# Fitting a minibinder around the cysteine motif of an HMA domain

A phenylalanine sits in the middle of a short Cys-Pro-Phe-Cys motif, near the start of a helix in an HMA domain-containing protein from Gilvibacter sp. SZ-19. That motif and its surroundings were the target for an 85-residue, four-helix minibinder.

Target sequence: MASSTAVNAQTSEQELTYVKVEVKGLACPFCAYGLEKKLKETDGVKNIKINVEEGIAYLTVLKSKKPAKKMLEKIVTDAGFTPSSIVFSENPFEMKDEN

Starting binder: SRLSPEIRRQIEAEPRGQGLGMLRDPLAFARRHGMTARNVEAMIRNAREILREEDDLSRSLRRFIRRYRRRAEELLREVRREEAQ

Predicted complex (target, then binder):
Amino acid sequence: MASSTAVNAQTSEQELTYVKVEVKGLACPFCAYGLEKKLKETDGVKNIKINVEEGIAYLTVLKSKKPAKKMLEKIVTDAGFTPSSIVFSENPFEMKDEN
Amino acid sequence: SRLSPEIRRQIEAEPRGQGLGMLRDPLAFARRHGMTARNVEAMIRNAREILREEDDLSRSLRRFIRRYRRRAEELLREVRREEAQ
């Protein structure tokens, strides 16, 4: 019986980093819709969750394409809001809506 | 549909939650959230886009969003007037 060996190369292009973006003026889910759309257009952004009650957007991004803080501030401003705080982490942030 | 499930769920909850407060007293809502004219402009723009682009909203939800947009348009005029002073 013939044996075959397959070697799967792990790729480092899938390394992720996490961003917490605090946003002033994010008062309703209609606002979250517009912000999510603009963030989705950003190269390297893989996942977005927006908690309207906290006023926080949680991003998962490719580490190799991590957006600059100033770029994220511009995106938030262009969406019609005011960036308050932007924090990067190697580990996921805990969101308050854990139910 | 272009709405993510999470955002759809939040929009569907508006008629019985914070959205009702905005319809009732938009100025109080705006002051509570520190809203600028730019914030209200974004609210209006996004409501218009949802109404235009989403074809699977219930009739009652579409009516709510139209009312919400109209109240936001009234609010915008008041916020702009205050900012110009």

The structures and outcomes here all came from computation, with no laboratory measurement behind them.

The phenylalanine is the target's Phe30, and the binder's first, third and fourth helices initially converged on it. The first helix also covered the target's Pro29, Ala32 and Tyr33, the second touched its Ala27, and the third reached its Thr77 to Gly80 stretch. Each trial made substitutions in the binder's parent sequence, the best design up to that point.

## Trial 1: Gln18Glu + Asn39Thr

With Gln18Glu + Asn39Thr, the binder was expected to bind about as tightly as before. Loop position 18 had no lasting target contact in either form. In the third helix, Thr39 kept the asparagine's hydrogen bond to the target's Gly80 backbone and traded contact with Gly25 for Phe81, apparently an even exchange. The parent sequence stayed.

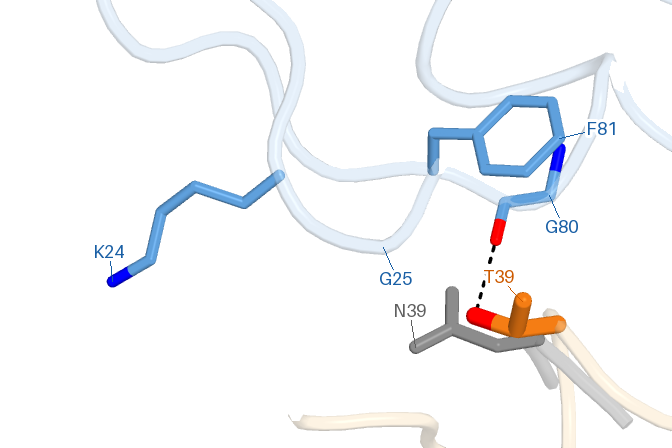
Asn39Thr near the target's Gly25, Gly80 and Phe81, with the old side chain gray, the new one orange and target residues blue. Throughout, dashed lines are the polar contacts of just the one model drawn; some don't hold up in repeat predictions, and the text doesn't count them.

## Trial 2: Arg38Tyr + Met43Tyr

Arg38Tyr + Met43Tyr seemed to hurt predicted binding badly. Both third-helix tyrosines found partners on the target. Tyr38 kept the hydrogen bond to Thr77's backbone and added Gly80. Where Met43 had touched Cys28, Tyr43 also reached Cys31, Phe81 and the backbone of Gly25 and Ala27. The binder's Met35 lost the target's Ala27, so the rigid rings may have crowded the site. The pair was dropped.

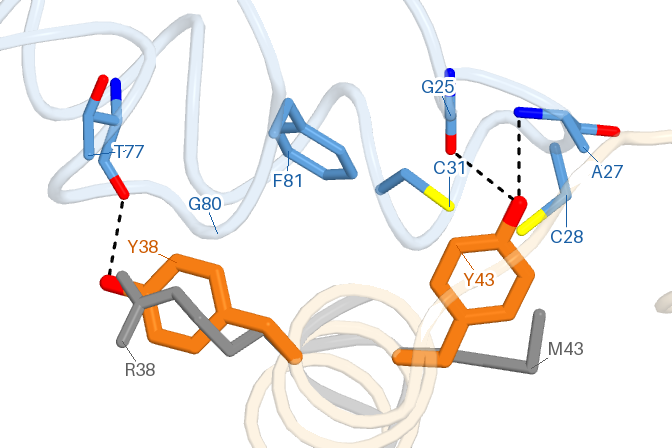
Arg38Tyr + Met43Tyr with the target's Ala27, Cys28, Cys31, Thr77 and Phe81.

## Trial 3: Glu6Gln + Glu74Arg

The Glu6Gln + Glu74Arg mutant looked like an improvement in the prediction. In the first helix, Glu6 had only grazed the target's Lys49 and Ile50, whereas Gln6 lay against Lys49 and hydrogen-bonded to Ile50's backbone. An amide can donate to a backbone carbonyl, which a charged glutamate cannot. That offers a plausible reason, though position 74, away from the interface, changed too. Both were carried forward.

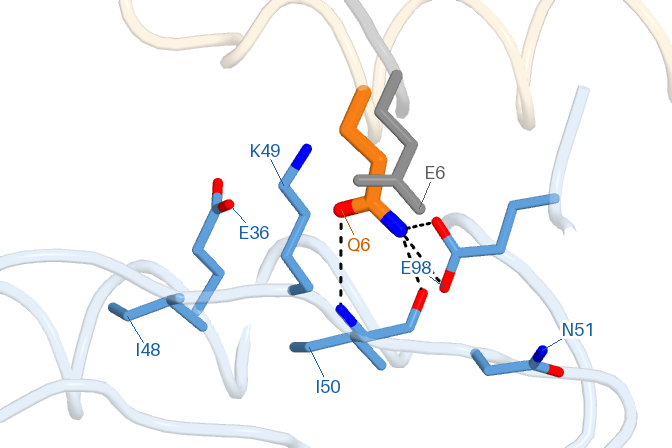
Glu6Gln beside the target's Glu36, Ile48, Lys49 and Ile50.

## Trial 4: Ile7Val + Ile11Gln

Changing to Ile7Val + Ile11Gln made the modelled hold on the target much looser. The shorter Val7 kept the target's Ala32 but swapped Tyr33 for Ile50, while polar Gln11 kept Phe30 and lost Pro29. The binder's Gln10 also lost its hydrogen bond to the target's Ile50. New bonds near the binder's N-terminus apparently could not offset a thinner hydrophobic face on the first helix, and both isoleucines stayed.

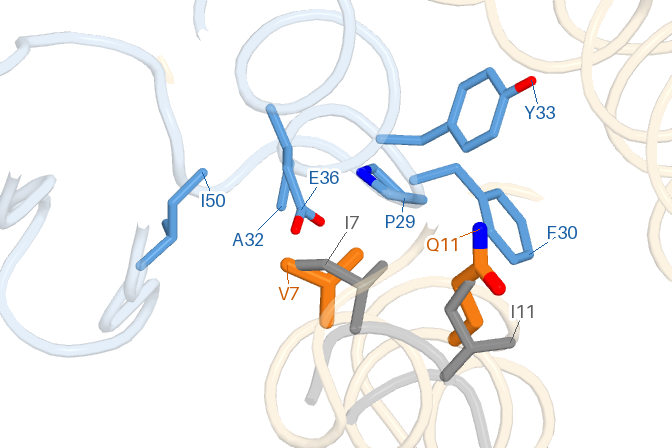
Ile7Val + Ile11Gln facing the target's Pro29, Phe30, Ala32 and Tyr33.

## Trial 5: Gln10Met

In the Gln10Met variant, predicted recognition of the target was better. Gln10, in the first helix, had touched the target's Pro29 and hydrogen-bonded to its Ile50 backbone. Methionine gave up that bond and lay across the target's Pro29 and Val52, while the binder's Ile11 lost Pro29. A flexible, nonpolar chain probably suited this greasy patch better than an amide did. Met10 joined the parent sequence.

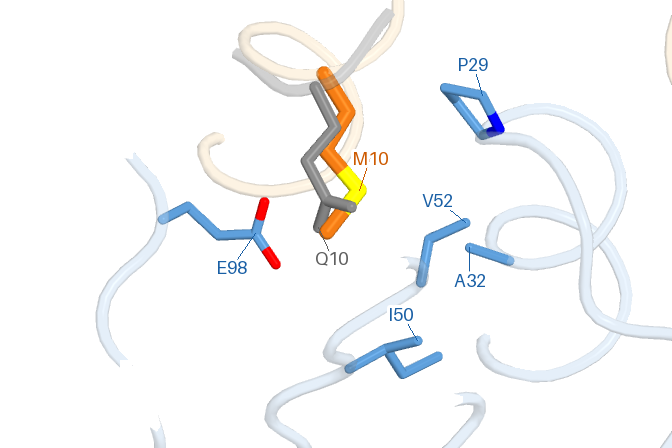
Gln10Met among the target's Pro29, Ala32, Ile50 and Val52.

## Trial 6: Arg67Tyr

For Arg67Tyr, the computed call was no real difference. Neither side chain at this fourth-helix position engaged the target, which probably explains why swapping a charge for a ring mattered so little. It was not kept.

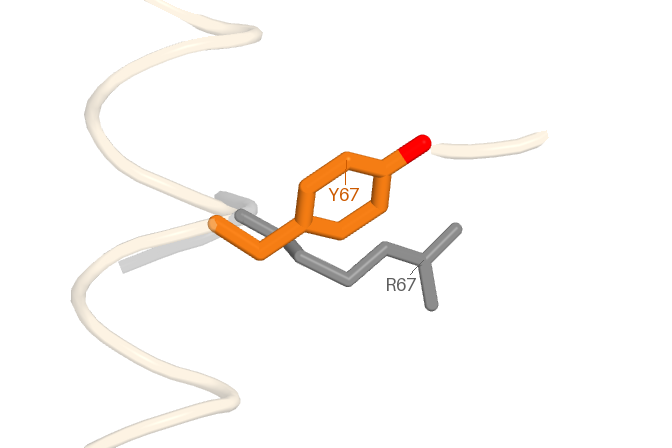
Arg67Tyr, with no target residue close enough to draw.

## Trial 7: Phe29Met

With Phe29Met, the binder was expected to bind less tightly. The binder's Phe29, in the second helix, had rested against the target's Ala27, and methionine made no lasting contact. A broad, rigid ring may cover that small loop residue more reliably than a flexible chain. Phe29 remained.

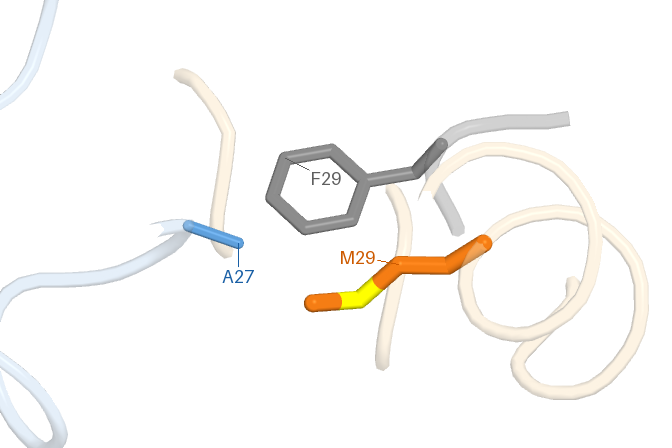
Phe29Met opposite the target's Ala27.

## Trial 8: Met10Gln + Glu14Gln

Met10Gln + Glu14Gln appeared to do serious harm to predicted binding. The restored Gln10 still touched the target's Pro29 and Val52 and added backbone hydrogen bonds to Ile50 and Val52. Gln14 touched the target's Pro29 as Glu14 had, while the binder's Ile7 lost the target's Glu36. Giving up methionine probably cost something, as trial 5 suggested, but the contacts did not explain so large a drop. Neither substitution was kept.

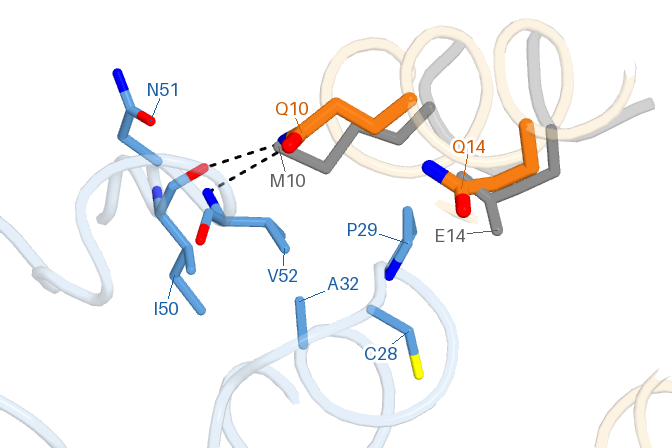
Met10Gln + Glu14Gln around the target's Pro29, Ile50 and Val52.

## Trial 9: Leu20Thr + Met22Phe

The Leu20Thr + Met22Phe mutant looked like a step forward in the model. Neither loop position had been in regular contact, and afterward only Thr20 brushed the target, around Ala27 to Pro29 and Val52. Elsewhere, the binder's Gln6 gained hydrogen bonds to the target's Glu36 and Ile48 backbone, and Met10 gained the target's Ile50, while Met35 lost Ala27. The altered loop may have reseated the first helix. Both substitutions entered the parent sequence.

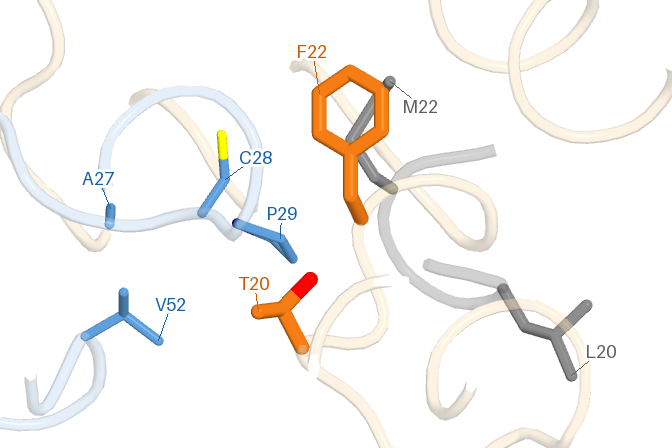
Leu20Thr + Met22Phe near the target's Ala27, Cys28, Pro29 and Val52, with the old binder laid onto the new pose.

## Trial 10: Ile7Pro + Asn39His

Introducing Ile7Pro + Asn39His loosened the predicted grip sharply. Pro7 left the target's Tyr33 and Glu36 for Pro29 and Val52, and the binder's Gln6 lost its bonds to the target's Glu36, Ile48 and Ile50. His39 exchanged the target's Gly80 and Phe81 for Gly25 and Thr82. Proline lacks a backbone NH and may have distorted the first helix, though either substitution could have contributed. Both were discarded.

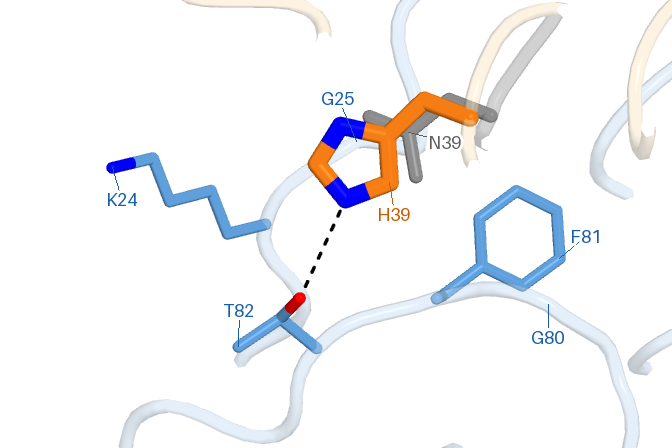
Asn39His near the target's Gly25, Gly80, Phe81 and Thr82.

## Trial 11: Ala47Ile + Arg67Tyr

In the Ala47Ile + Arg67Tyr variant, predicted recognition was essentially intact. Third-helix position 47 touched the target's Phe30 as either alanine or isoleucine, and Tyr67 again made no contact. There seemed to be room for the larger side chain but little reward for it, so the parent sequence stood.

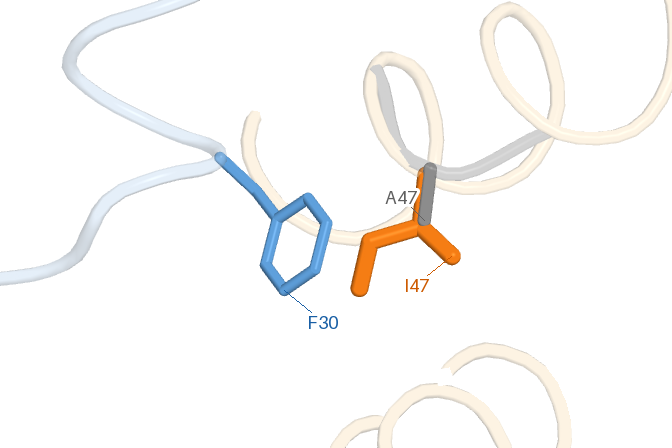
Ala47Ile next to the target's Phe30.

## Trial 12: Ile11Tyr

For Ile11Tyr, the modelled verdict was far worse. Tyrosine kept the isoleucine's contact with the target's Phe30 and added Pro29, but the binder's Gln6 lost its hydrogen bonds to the target's Glu36 and Ile48. The bulky, hydroxyl-bearing ring may have shifted the first helix. Together with trial 4, this suggested that position 11 suits a compact, nonpolar side chain. Ile11 stayed.

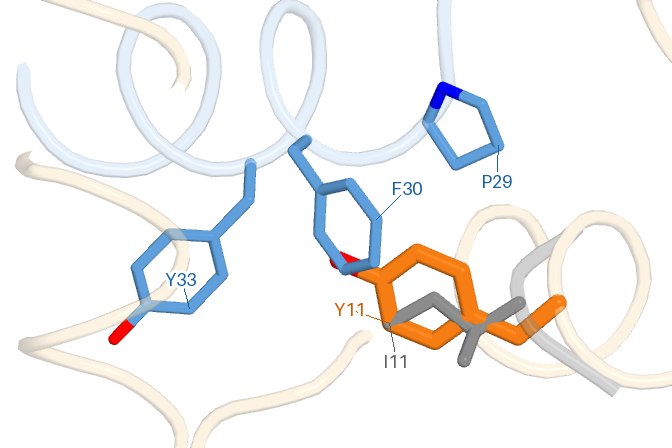
Ile11Tyr beside the target's Pro29, Phe30 and Tyr33.

## Trial 13: Ile65Phe + Tyr68Arg

With Ile65Phe + Tyr68Arg, the binder was expected to bind much less tightly. Both fourth-helix positions still touched the target's Phe30. However, the binder's Ile11 lost that ring as Met43 gained it, and Asn39 lost the target's Phe81. Extra bulk and a new charge probably disturbed the nonpolar pocket around the target's Phe30, though their shares could not be separated. The pair was set aside.

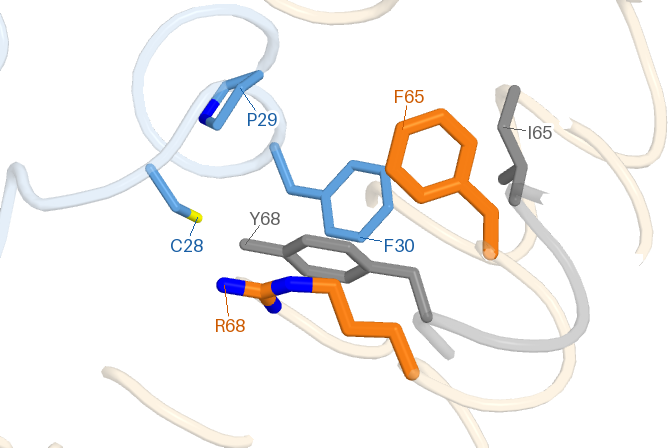
Ile65Phe + Tyr68Arg around the target's Cys28, Pro29 and Phe30.

## Trial 14: Leu3Glu + Ser4Arg

Leu3Glu + Ser4Arg seemed to damage predicted binding severely. In the N-terminal loop, Leu3 had leaned on the target's Tyr33 and Ser4 had hydrogen-bonded to its Glu36. Neither charged replacement held on, and the binder's Gln6 lost the target's Glu36 and Ile48. The original pair may have pinned down the start of the first helix, and it was retained.

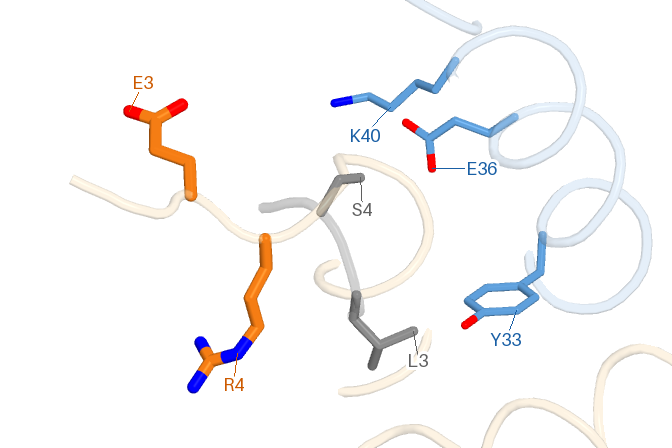
Leu3Glu + Ser4Arg near the target's Tyr33, Glu36 and Lys40.

## Trial 15: Gln6Asp + Met10Ile

The Gln6Asp + Met10Ile mutant looked like a long step backward in the prediction. Asp6 formed a salt bridge with the target's Lys49 but gave up the glutamine's hydrogen bonds to Glu36, Ile48 and Ile50. Branched Ile10 kept the target's Pro29 and traded Ile50 for Val52. Like the original glutamate, aspartate lacks a side-chain donor, and the salt bridge may have been poor compensation. Neither substitution was adopted.

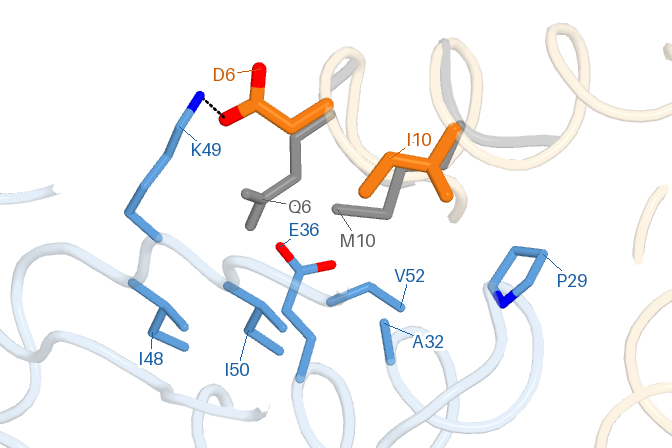
Gln6Asp + Met10Ile with the target's Pro29, Glu36, Lys49, Ile50 and Val52.

## Trial 16: Ala42Lys + Ile50Ala

Switching to Ala42Lys + Ile50Ala left the computed hold looser. In the third helix, Lys42 touched the target's Gly80 where alanine had met Phe81, and the neighboring Arg38 lost the target's Thr77 and Gly80. Shortening the binder's Ile50 preserved contact with the target's Tyr33 but lost Phe30. Either the long lysine or the missing hydrophobic cover could have been responsible. The parent sequence was unchanged.

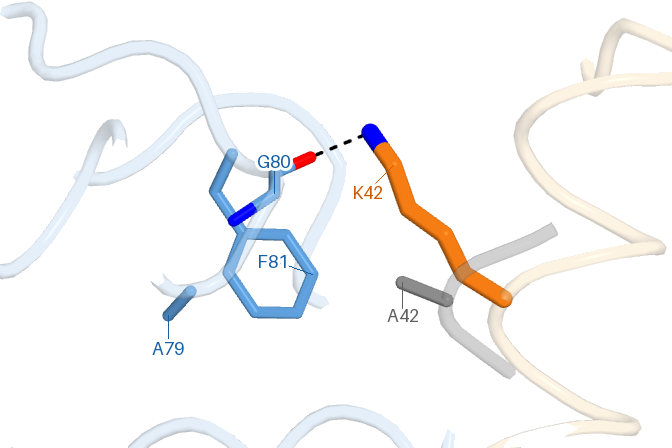
Ala42Lys by the target's Ala79, Gly80 and Phe81.

## Trial 17: Phe29Met

In the Phe29Met variant of the updated parent sequence, predicted recognition was again poorer. Methionine only skimmed the target's Ala27. The binder's Phe22 now reached the target's Ala27 and Cys28, but Ala42 lost Phe81. The same result in a second background strengthened the case for the ring, and Phe29 was kept.

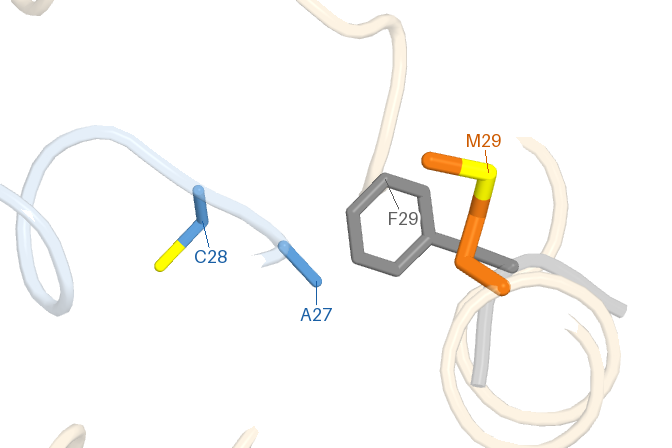
Phe29Met near the target's Ala27 and Cys28.

## Trial 18: Arg38Met

For Arg38Met, the predicted call was roughly a tie. Arginine had touched the target's Gly80 and hydrogen-bonded to the backbone of Thr77 and Phe81. Methionine lost those bonds and lay against Gly80 and Phe81, so nonpolar contact may have stood in for them. Arg38 stayed in the parent sequence.

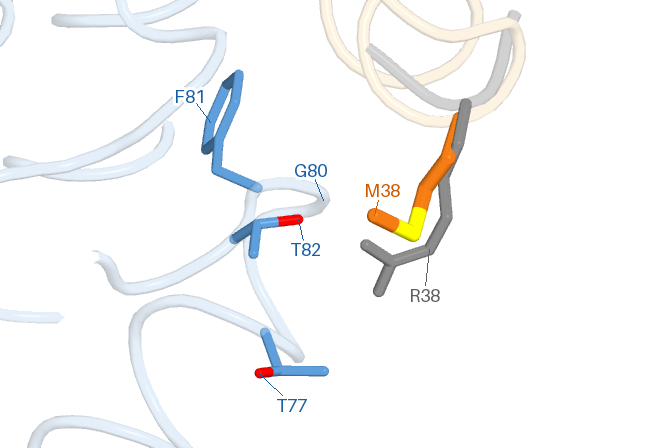
Arg38Met beside the target's Thr77, Gly80 and Phe81.

## Trial 19: His33Ser + Glu49Asp

With His33Ser + Glu49Asp, the binder was expected to bind about as tightly as its parent. The binder's smaller Ser33 scarcely reached the target's Ala27, and Asp49 lost the glutamate's hydrogen bond to the target's Tyr33 and salt bridge with Lys37. The binder's Glu54 and Glu53 took over those respective interactions, which probably cushioned the loss. The pair was not carried forward.

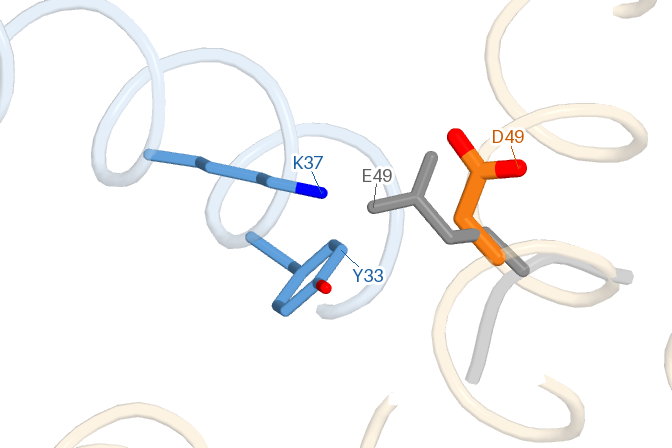
Glu49Asp near the target's Tyr33 and Lys37.

## The final design

The best design came from trial 9 and carried Glu6Gln + Gln10Met + Leu20Thr + Met22Phe + Glu74Arg. It was predicted to bind far better than the starting binder, with a confidently modelled interface.

Final binder: SRLSPQIRRMIEAEPRGQGTGFLRDPLAFARRHGMTARNVEAMIRNAREILREEDDLSRSLRRFIRRYRRRAERLLREVRREEAQ

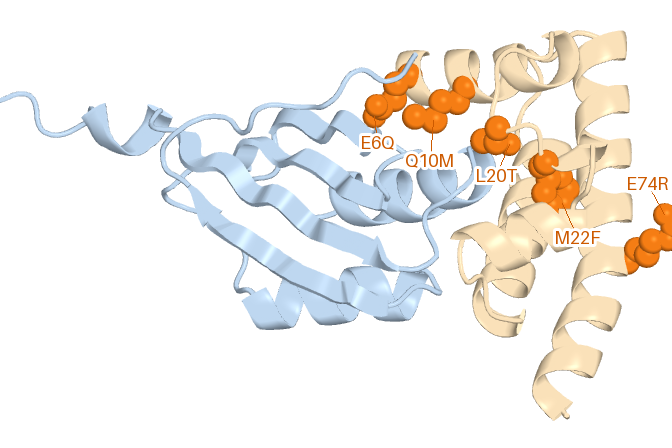
The final complex, with the target pale blue, the binder pale orange and side chains that differ from the start as orange spheres.

## What this target wants from a binder

The predictions favored a fitted, largely nonpolar enclosure for the target's Phe30, supplied by the binder's Ile11, Ala47, Ile50, Ile65 and Tyr68, with Asn46 bonding to the backbone beneath the ring. The binder's Leu3 and Ile7 covered the target's Tyr33, and Met43 met its cysteines. Single substitutions gave the clearest preferences: flexible, nonpolar methionine at binder position 10, isoleucine over tyrosine at 11, and an aromatic ring at 29 against the target's Ala27.

Among polar contacts, the predictions favored Ser4 and a neutral amide at binder position 6, facing the target's Glu36 and the backbone of Ile48 and Ile50. That evidence came from paired substitutions, as did the support for Thr20 and Phe22 in the loop. Binder positions 38, 39, 47, 49 and 67 tolerated at least one alternative.

Designs fared worse in the predictions when they included proline at binder position 7, charges at 3, 4, 42 or 68, or new aromatic bulk at 11, 43 or 65, although most of these came with a second substitution. Extra contacts alone were a poor guide, since several variants gained them while displacing others that appeared to matter more.